An antibody Fv against 6-carboxy-5,6,7,8-tetrahydropterin synthase

This site asks an antibody to cover a greasy helical patch surrounded by acids, histidines and lysines, without stranding a polar group in the process. The target is 6-carboxy-5,6,7,8-tetrahydropterin synthase from Pseudomonadota. All structures and outcomes here come from computation, and none from experiment.

Target sequence: MGGSDDGFEFICTRRIEFDAAHRILNHESKCKMLHGHRYALEASFTAKKLDDLGRVIDFGTIREVLGSWVEEHLDHNTILSIKDKKLGGKISSETGQKIYYLKENPTAENIANHLLKEICPKLFAKKNVKCVAIKLYETPNCYVETK

Starting Fv: VH: DVQLQESGPSLVKPSQTLSLTCSVTGDSMTPAVLSWIRKFPGNRLEYMGFVDIVFPPKYNPSLKSRISITRDTSKNQYYLDLNSVTTEDTATYYCANSMLRYWGQGTLVTVSA VL: DIVLTQSPATLSVTPGNSVSLSCRASQSISSNLHWYQQKSHESPRLLIKYASTSMSGIPSRFSGSGSGTDFTLSINSVETEDFGMYFCQQSFSYPRTFGGGTKLEIK

Computed backbone of the complex, before any changes:
């Protein structure tokens, strides 16, 4: 019995949009230029049991917890690798704007994985839910998904 | 659904530390980002800094090493400490969530000998 | 720090008339400008985020516009509950800063 459960599992998904600039620090990448996207983030959650109202989690709670974190840290911001601090420092010193540094190159894959593995577990640690997937759209038709 | 409420002393003497608590109530909500803002006599607002669940706090440079913002997630409480206060620190102190959407009621702190 | 200059400092209006409140930034902040209302003995209430996006539950008579350095909050057909202080706030650079406020009062 490999921990398989009842075959009915509810997944609760919330869409959050934000605007951010980024670049990919890579020897062979044409994405070395700073550019922006209107990102759409879809975060999916499950729980071992439903709450007292029969929900995985209140959708408003996802908006207030994850949405507010995204608004503070990612929205209208520039996402750079921590190895790209020379550029980030120049931007901050010239304009005063915020920079969000990521341990990896800020590809859609790495941003999505960062949200799934590092951010959401901390944000929802006391909510009795688990974030099980992140879809991150760089354009309306193109996304990555991590689980 | 989130309610924020500031508490602490209303009178603090110069050179002492001002210490305030922000208590969060509501249906299992923990603010991801909690900010402190103060309003001086004359209606000037100053953003003091924030703490979030993930990262260390970030402070207004004007407050330098005088300020500390901390949290205790087990109590749903957030704390503001402001060291070495002067009469110029007299203000109404607010806690608020990210984007400053939900604010506490505010608590007036007077710094006076 | 980015300085936000609000004008006028006081705006007297008869209910039913329309007004515009100005906020000017000391440098471009793109659309990173937010508007708050604070009535007597109340906490600030967020009305408009990112220059023009109305918050849920805000009456449609409130609207925001502008980008760069010049921003406007418009109130069409002012009602008696609208009187109070109005603040702008920027989130473009750290620290966040507020304007000095505009007092909207009955004429």
């Amino acid at each position: 019995m490999g921990g398989s459960d009842d075959g009915f599992e509810f997944i609760c998904t919330r869409r959050i949009e934000f605007d951010a600039a980024h670049r990919i620090l890579n020897h062979e990448s044409k994405c070395k230029m700073l550019h922006g996207h209107r990102y759409a983030l879809e975060a999916s959650f499950t729980a071992k049991k439903l709450d007292d109202l029969g929900r995985v989690i209140d959708f408003g709670t996802i908006r207030e917890v994850l949405g507010s974190w995204v608004e503070e840290h990612l929205d209208h911001n520039t996402i750079l690798s921590i190895k790209d601090k020379k550029l980030g420092g120049k931007i901050s010193s010239e304009t005063g704007q915020k920079i969000y540094y990521l341990k990896e190159n800020p590809t859609a894959e790495n941003i999505a994985n960062h949200l799934l593995k590092e951010i959401c577990p901390k944000l929802f640690a006391k909510k009795n839910v688990k974030c099980v997937a992140i879809k991150l759209y760089e354009t309306p038709n193109c996304y990555v998904e991590t689980k | 659904d989130v309610q924020l409420q500031e508490s602490g002393p209303s009178l603090v003497k110069p050179s002492q530390t001002l210490s305030l608590t922000c208590s969060v109530t509501g249906d299992s909500m923990t603010p991801a980002v909690l900010s402190w803002i103060r309003k001086f006599p004359g209606n000037r607002l100053e953003y003091m800094g924030f703490v979030d669940i993930v990262f260390p706090p970030k402070y207004n440079p004007s407050l330098k090493s005088r300020i500390s913002i901390t949290r205790d997630t087990s109590k749903n409480q957030y704390y503001l400490d402001l060291n070495s206060v002067t009469t110029e620190d007299t203000a109404t102190y607010y806690c608020a969530n990210s984007m400053l959407r939900y604010w506490g009621q505010g608590t007036l702190v007077t710094v006076s000998a | 720090d980015i300085v936000l200059t609000q004008s006028p400092a006081t705006l007297s209006v008869t209910p039913g008339n329309s007004v515009s409140l100005s906020c000017r930034a000391s440098q471009s902040i793109s659309s990173n400008l937010h508007w708050y209302q604070q009535k007597s003995h109340e906490s600030p209430r967020l009305l408009i985020k990112y220059a023009s996006t109305s918050m849920s539950g805000i009456p449609s008579r409130f609207s925001g516009s502008g980008s760069g350095t010049d921003f406007t909050l418009s109130i069409n057909s002012v009602e008696t509950e609208d009187f109070g202080m109005y603040f702008c706030q920027q989130s473009f650079s750290y620290p966040r800063t507020f304007g000095g406020g505009t007092k909207l009062e009955i004429k």

Binder residues carry HC or LC, for heavy or light chain, and all others belong to the target. Numbering is sequential along each chain. Each variant is made from, and compared with, the parent sequence, meaning the best design so far.

We begin with HC threonine 30 to proline in CDR-H1, where the threonine hydrogen-bonds to Lys127. When you put this into the binder, predicted affinity holds about level. Proline makes no lasting contact, so either the hydrogen bond is worth little or a stiffer loop compensates. The parent stays.

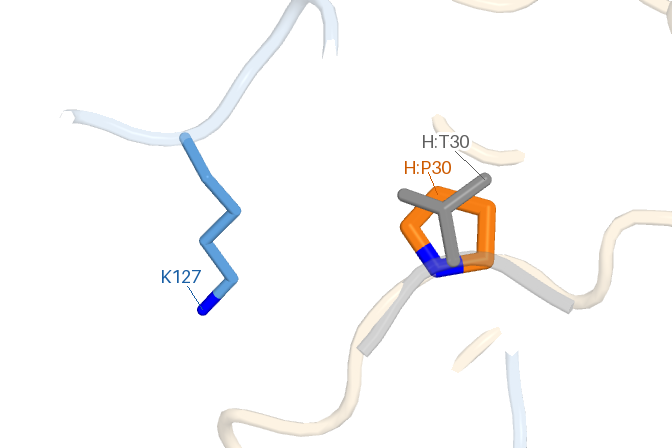
HC threonine 30 to proline beside Lys127, with the old side chain gray, the new one orange and the target blue. These views use one predicted model apiece and draw its polar contacts as dashes; the text goes by what most predictions agree on, which may be fewer bonds.

The next variant combines HC phenylalanine 55 to tryptophan, LC asparagine 32 to glutamine and LC serine 93 to arginine. The phenylalanine, in CDR-H2, lies against Trp69, His73 and Tyr100, the asparagine against His76, and the serine against Gly96. If these go ahead, the parent is expected to be roughly matched, so it stands. Each larger side chain keeps the same partners, and HC Asp52 now rests against His73. There seems to be room here, but no net reward for filling it.

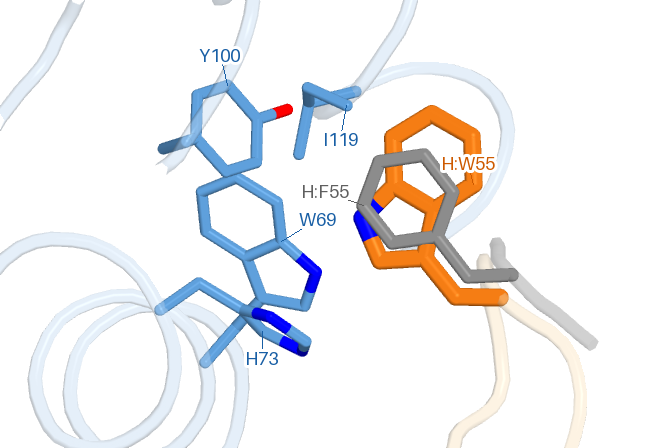
HC phenylalanine 55 to tryptophan, with Trp69, His73, Tyr100 and Ile119.

Now take HC valine 54 to arginine with LC tyrosine 94 to isoleucine. The valine nestles against Trp69, Ile119 and Lys122, while the tyrosine, in CDR-L3, grazes Gly96. Compared with the parent, this variant shows a large loss of predicted affinity and is dropped. It cannot be placed reliably on the target. I suspect the arginine, which would bring charge into a hydrophobic patch beside a lysine, though it is not tested alone.

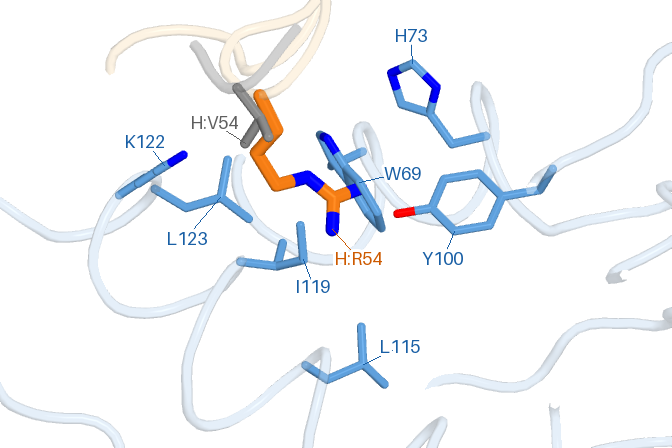
HC valine 54 to arginine, laid onto the parent's pose near Trp69, Ile119, Lys122 and Leu123.

Then come HC phenylalanine 50 to valine, HC aspartate 52 to serine and LC arginine 96 to tyrosine. The phenylalanine leans on His73, the aspartate hydrogen-bonds to it, and the arginine pairs with Glu72 while sitting near Lys98. Judged against the parent, the set confers much weaker modelled binding and is discarded. No trustworthy complex emerges. Disturbing the hold on His73 and Glu72 together is plausibly too much.

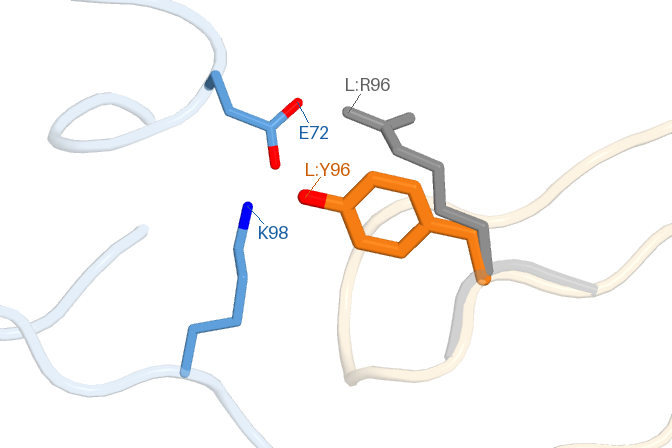
LC arginine 96 to tyrosine, laid onto the parent's pose near Glu72 and Lys98.

LC asparagine 32 to glutamine returns by itself, at the CDR-L1 position touching His76. With it in place, predicted affinity is essentially unchanged, and the parent remains. Glutamine keeps that contact and adds a hydrogen bond to the His76 backbone, which may only repay the cost of desolvating and ordering a longer side chain.

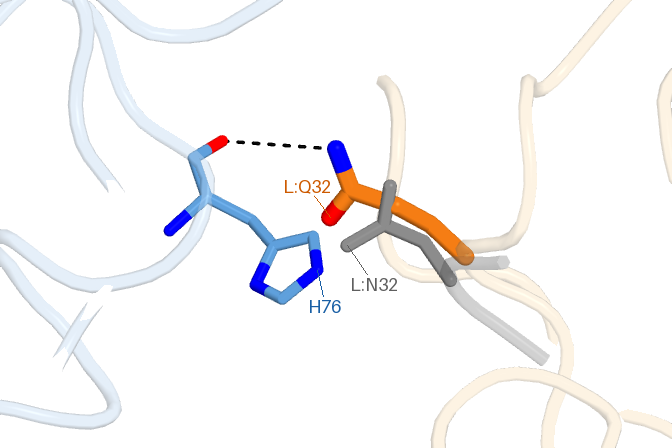
LC asparagine 32 to glutamine beside His76.

Next, HC phenylalanine 50 to tryptophan accompanies HC serine 98 to lysine. The phenylalanine contacts His73, and the serine, in CDR-H3, sits against Ser68 and hydrogen-bonds to its backbone. If both go ahead, the parent is predicted to be the far better binder, so it is retained. The variant's placement is uncertain. Lysine might seem suited to the nearby glutamates, but either enlargement could crowd a close fit.

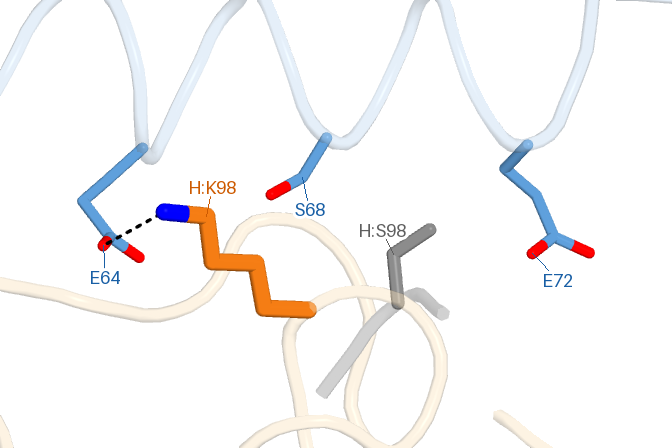
HC serine 98 to lysine, with Glu64, Ser68 and Glu72.

Consider HC threonine 30 to aspartate with LC serine 93 to tyrosine, replacing the residues that meet Lys127 and Gly96, respectively. Relative to the parent, computed affinity shows no real change, and neither is adopted. The aspartate forms a salt bridge with Lys127, the tyrosine spreads over Thr95 and Gly96, and HC Thr73 hydrogen-bonds to Lys126. Meanwhile LC Gln27 loses its bond to the Thr95 backbone. These look like offsetting trades at the rim.

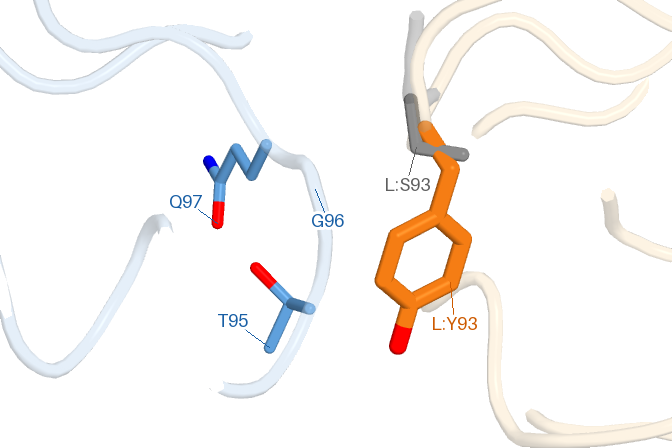
LC serine 93 to tyrosine, with Thr95, Gly96 and Gln97.

Another variant pairs HC threonine 30 to isoleucine with HC alanine 32 to leucine. The threonine bonds to Lys127, and the alanine's methyl lies against Val65 and Trp69. Against the parent, the pair confers sharply diminished predicted binding and is set aside. No dependable binding geometry is found. Since HC position 30 accepts proline and aspartate, the likelier cause is leucine overfilling the space against the helix.

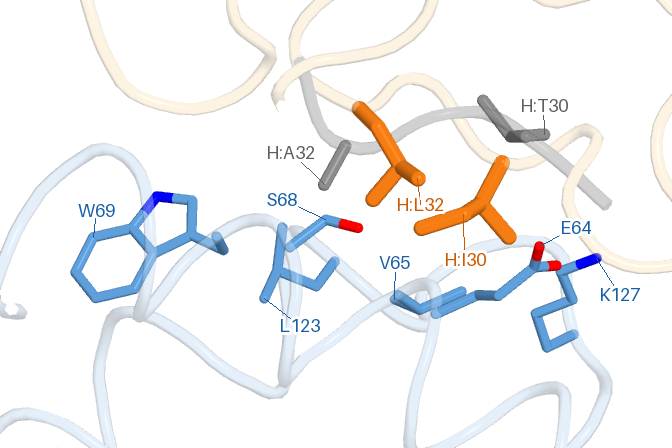
HC alanine 32 to leucine and HC threonine 30 to isoleucine, with Val65, Ser68, Trp69 and Lys127.

We turn to LC tyrosine 50 to phenylalanine and LC arginine 96 to lysine. The tyrosine, in CDR-L2, hydrogen-bonds to Asp75 and rests on it and His76, while the arginine bridges to Glu72 near Lys98. When you make both substitutions, predicted affinity rises, and this becomes the parent sequence. Phenylalanine keeps the packing without the hydrogen bond. Lysine keeps the salt bridge without approaching Lys98, and HC Arg101 gains a bridge to Glu71. Better charge placement may explain the gain, but neither substitution is isolated.

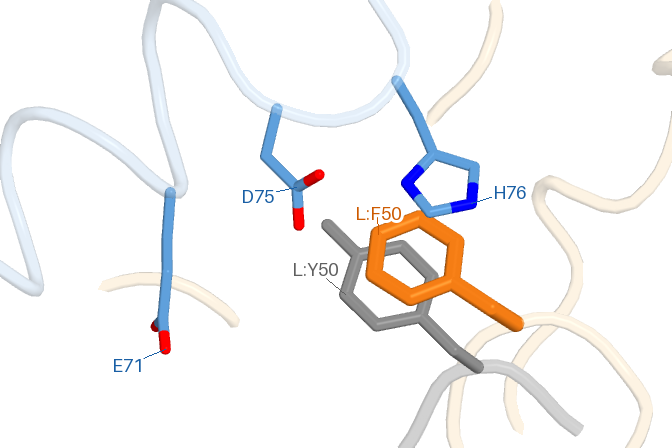
LC tyrosine 50 to phenylalanine, with Glu71, Asp75 and His76.

On this background come HC methionine 29 to glycine, HC isoleucine 53 to leucine and LC tyrosine 94 to arginine. The methionine has no persistent partner, the isoleucine touches Leu123, and the tyrosine skims Gly96 and Lys98. If these go ahead, the parent is predicted to be outperformed, so all are carried forward. Glycine brushes Thr61, leucine stays on Leu123, and arginine bridges to Glu72 while lying against Lys98. LC Phe50 leaves Asp75, and HC Arg101 nears Arg63. The added bridge or a more pliable CDR-H1 could outweigh those like-charge approaches.

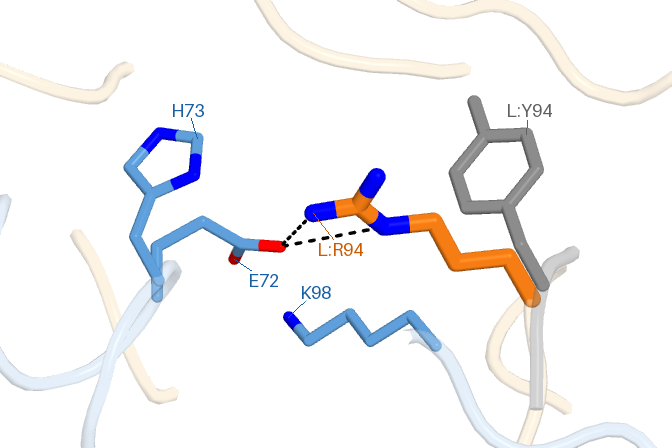
LC tyrosine 94 to arginine, with Glu72, His73 and Lys98.

HC arginine 101 to aspartate is then combined with LC phenylalanine 50 to tyrosine. The arginine sits near the like charge of Arg63, and the phenylalanine on His76. Compared with the parent, modelled affinity is much the same, and neither is kept. Aspartate finds no stable partner, while tyrosine regains the Asp75 hydrogen bond. HC Ser28 and HC Ser98 gain bonds to Asp58 and Glu72, and HC Asn97 loses one to Glu64. This polar reshuffling apparently evens out.

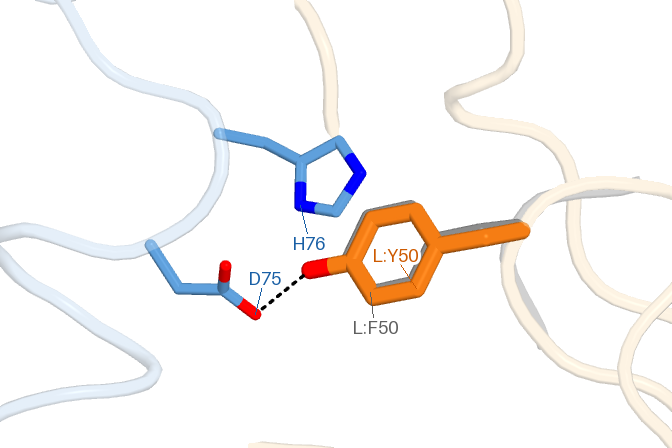
LC phenylalanine 50 to tyrosine, with Asp75 and His76.

HC threonine 30 to proline is tried again, in a parent where the threonine only grazes Val65 and Lys127. Judged against that parent, it confers improved predicted binding and is carried forward. Proline lightly touches those residues and Glu64, and the bond from HC Asn97 to Glu64 is absent, so contacts do not explain the gain. Unlike before, proline displaces no hydrogen bond of its own position and follows a glycine, where it may usefully restrain the loop.

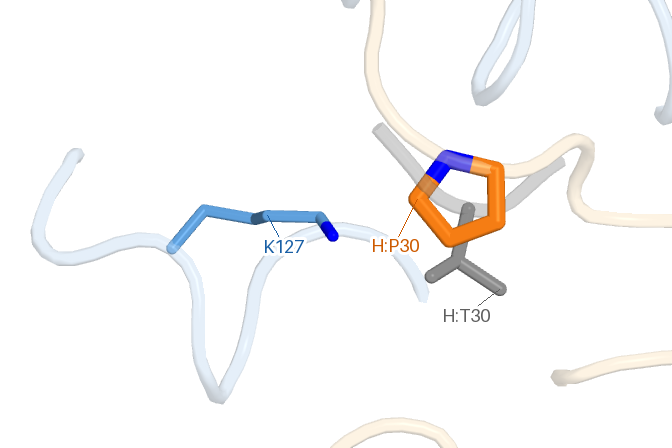
HC threonine 30 to proline beside Lys127.

Now reverse it, HC proline 30 to threonine, along with LC phenylalanine 50 to tyrosine. The proline skims Glu64, Val65 and Lys127, and the phenylalanine contacts His76. When you put these in, predicted affinity falls, and the parent stands. Both keep their partners, tyrosine makes no bond to Asp75, and HC Ser28 gains a backbone bond with Thr61. Losing proline's restraint would fit the preceding variant, though the tyrosine may contribute.

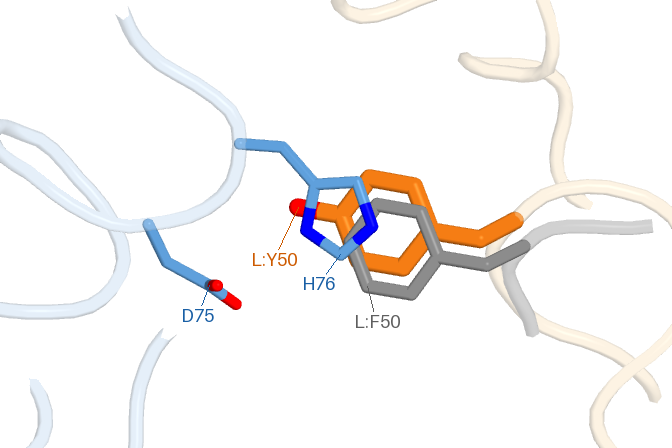
LC phenylalanine 50 to tyrosine, with Asp75 and His76.

Take HC glycine 29 to leucine, HC asparagine 97 to arginine and LC lysine 96 to leucine. The glycine backbone hydrogen-bonds to Thr61, the asparagine grazes Glu64, and the lysine pairs with Glu72. If these go ahead, the parent is expected to remain the better binder, and it is kept. HC Leu29 settles against Thr61, Val65 and Phe124, HC Arg97, HC Ser98 and HC Arg101 engage Glu64, and HC Met99 meets Glu72. However, LC Leu96 loses hold of the target, HC Ser98 leaves Ser68 and HC Val2 leaves Glu64. The new contacts probably fail to repay the lost bridge and altered fit.

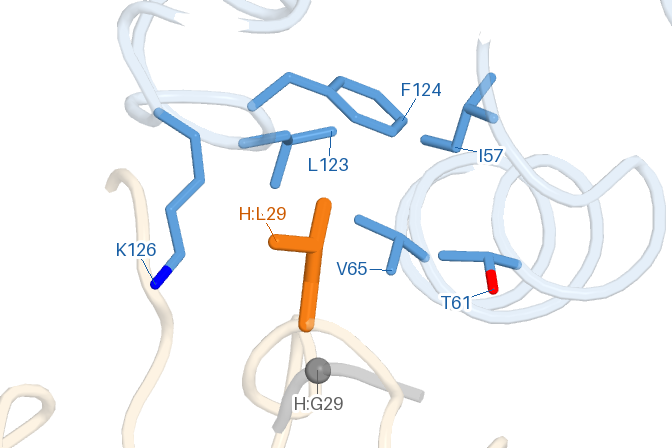
HC glycine 29 to leucine, with the old binder laid onto the new pose near Thr61, Val65 and Phe124.

The best design overall carries HC Gly29, HC Pro30, HC Leu53, LC Phe50, LC Arg94 and LC Lys96. It is predicted to bind far better than the start, with a confidently modelled interface.

Final Fv: VH: DVQLQESGPSLVKPSQTLSLTCSVTGDSGPPAVLSWIRKFPGNRLEYMGFVDLVFPPKYNPSLKSRISITRDTSKNQYYLDLNSVTTEDTATYYCANSMLRYWGQGTLVTVSA VL: DIVLTQSPATLSVTPGNSVSLSCRASQSISSNLHWYQQKSHESPRLLIKFASTSMSGIPSRFSGSGSGTDFTLSINSVETEDFGMYFCQQSFSRPKTFGGGTKLEIK

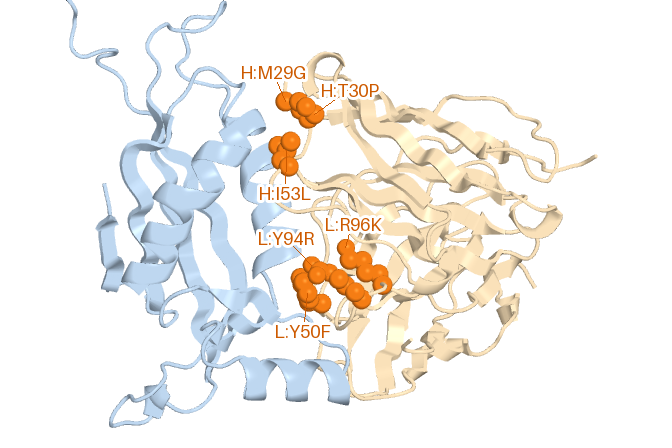
The whole final complex, with the target pale blue, the binder pale orange and the side chains that differ from the start as orange spheres.

The predictions favor a hydrophobic CDR-H2, with aliphatic residues at HC 53 and 54 and an aromatic at HC 55 covering Trp69, Tyr100, Ile119 and Leu123. They favor keeping HC Phe50 and HC Asp52 on His73, small side chains at HC 32 and 98 against the helix, and positive charges at LC 94 and 96 facing Glu72. Proline at HC 30 is favored in the later background, with glycine before it, while extra polar contacts to His76 or Lys127 bring no evident gain. The things to avoid, all inferred from combined substitutions, are charge at HC 54, bulk at HC 32 or 98, resizing HC 50 and neutralizing LC 96.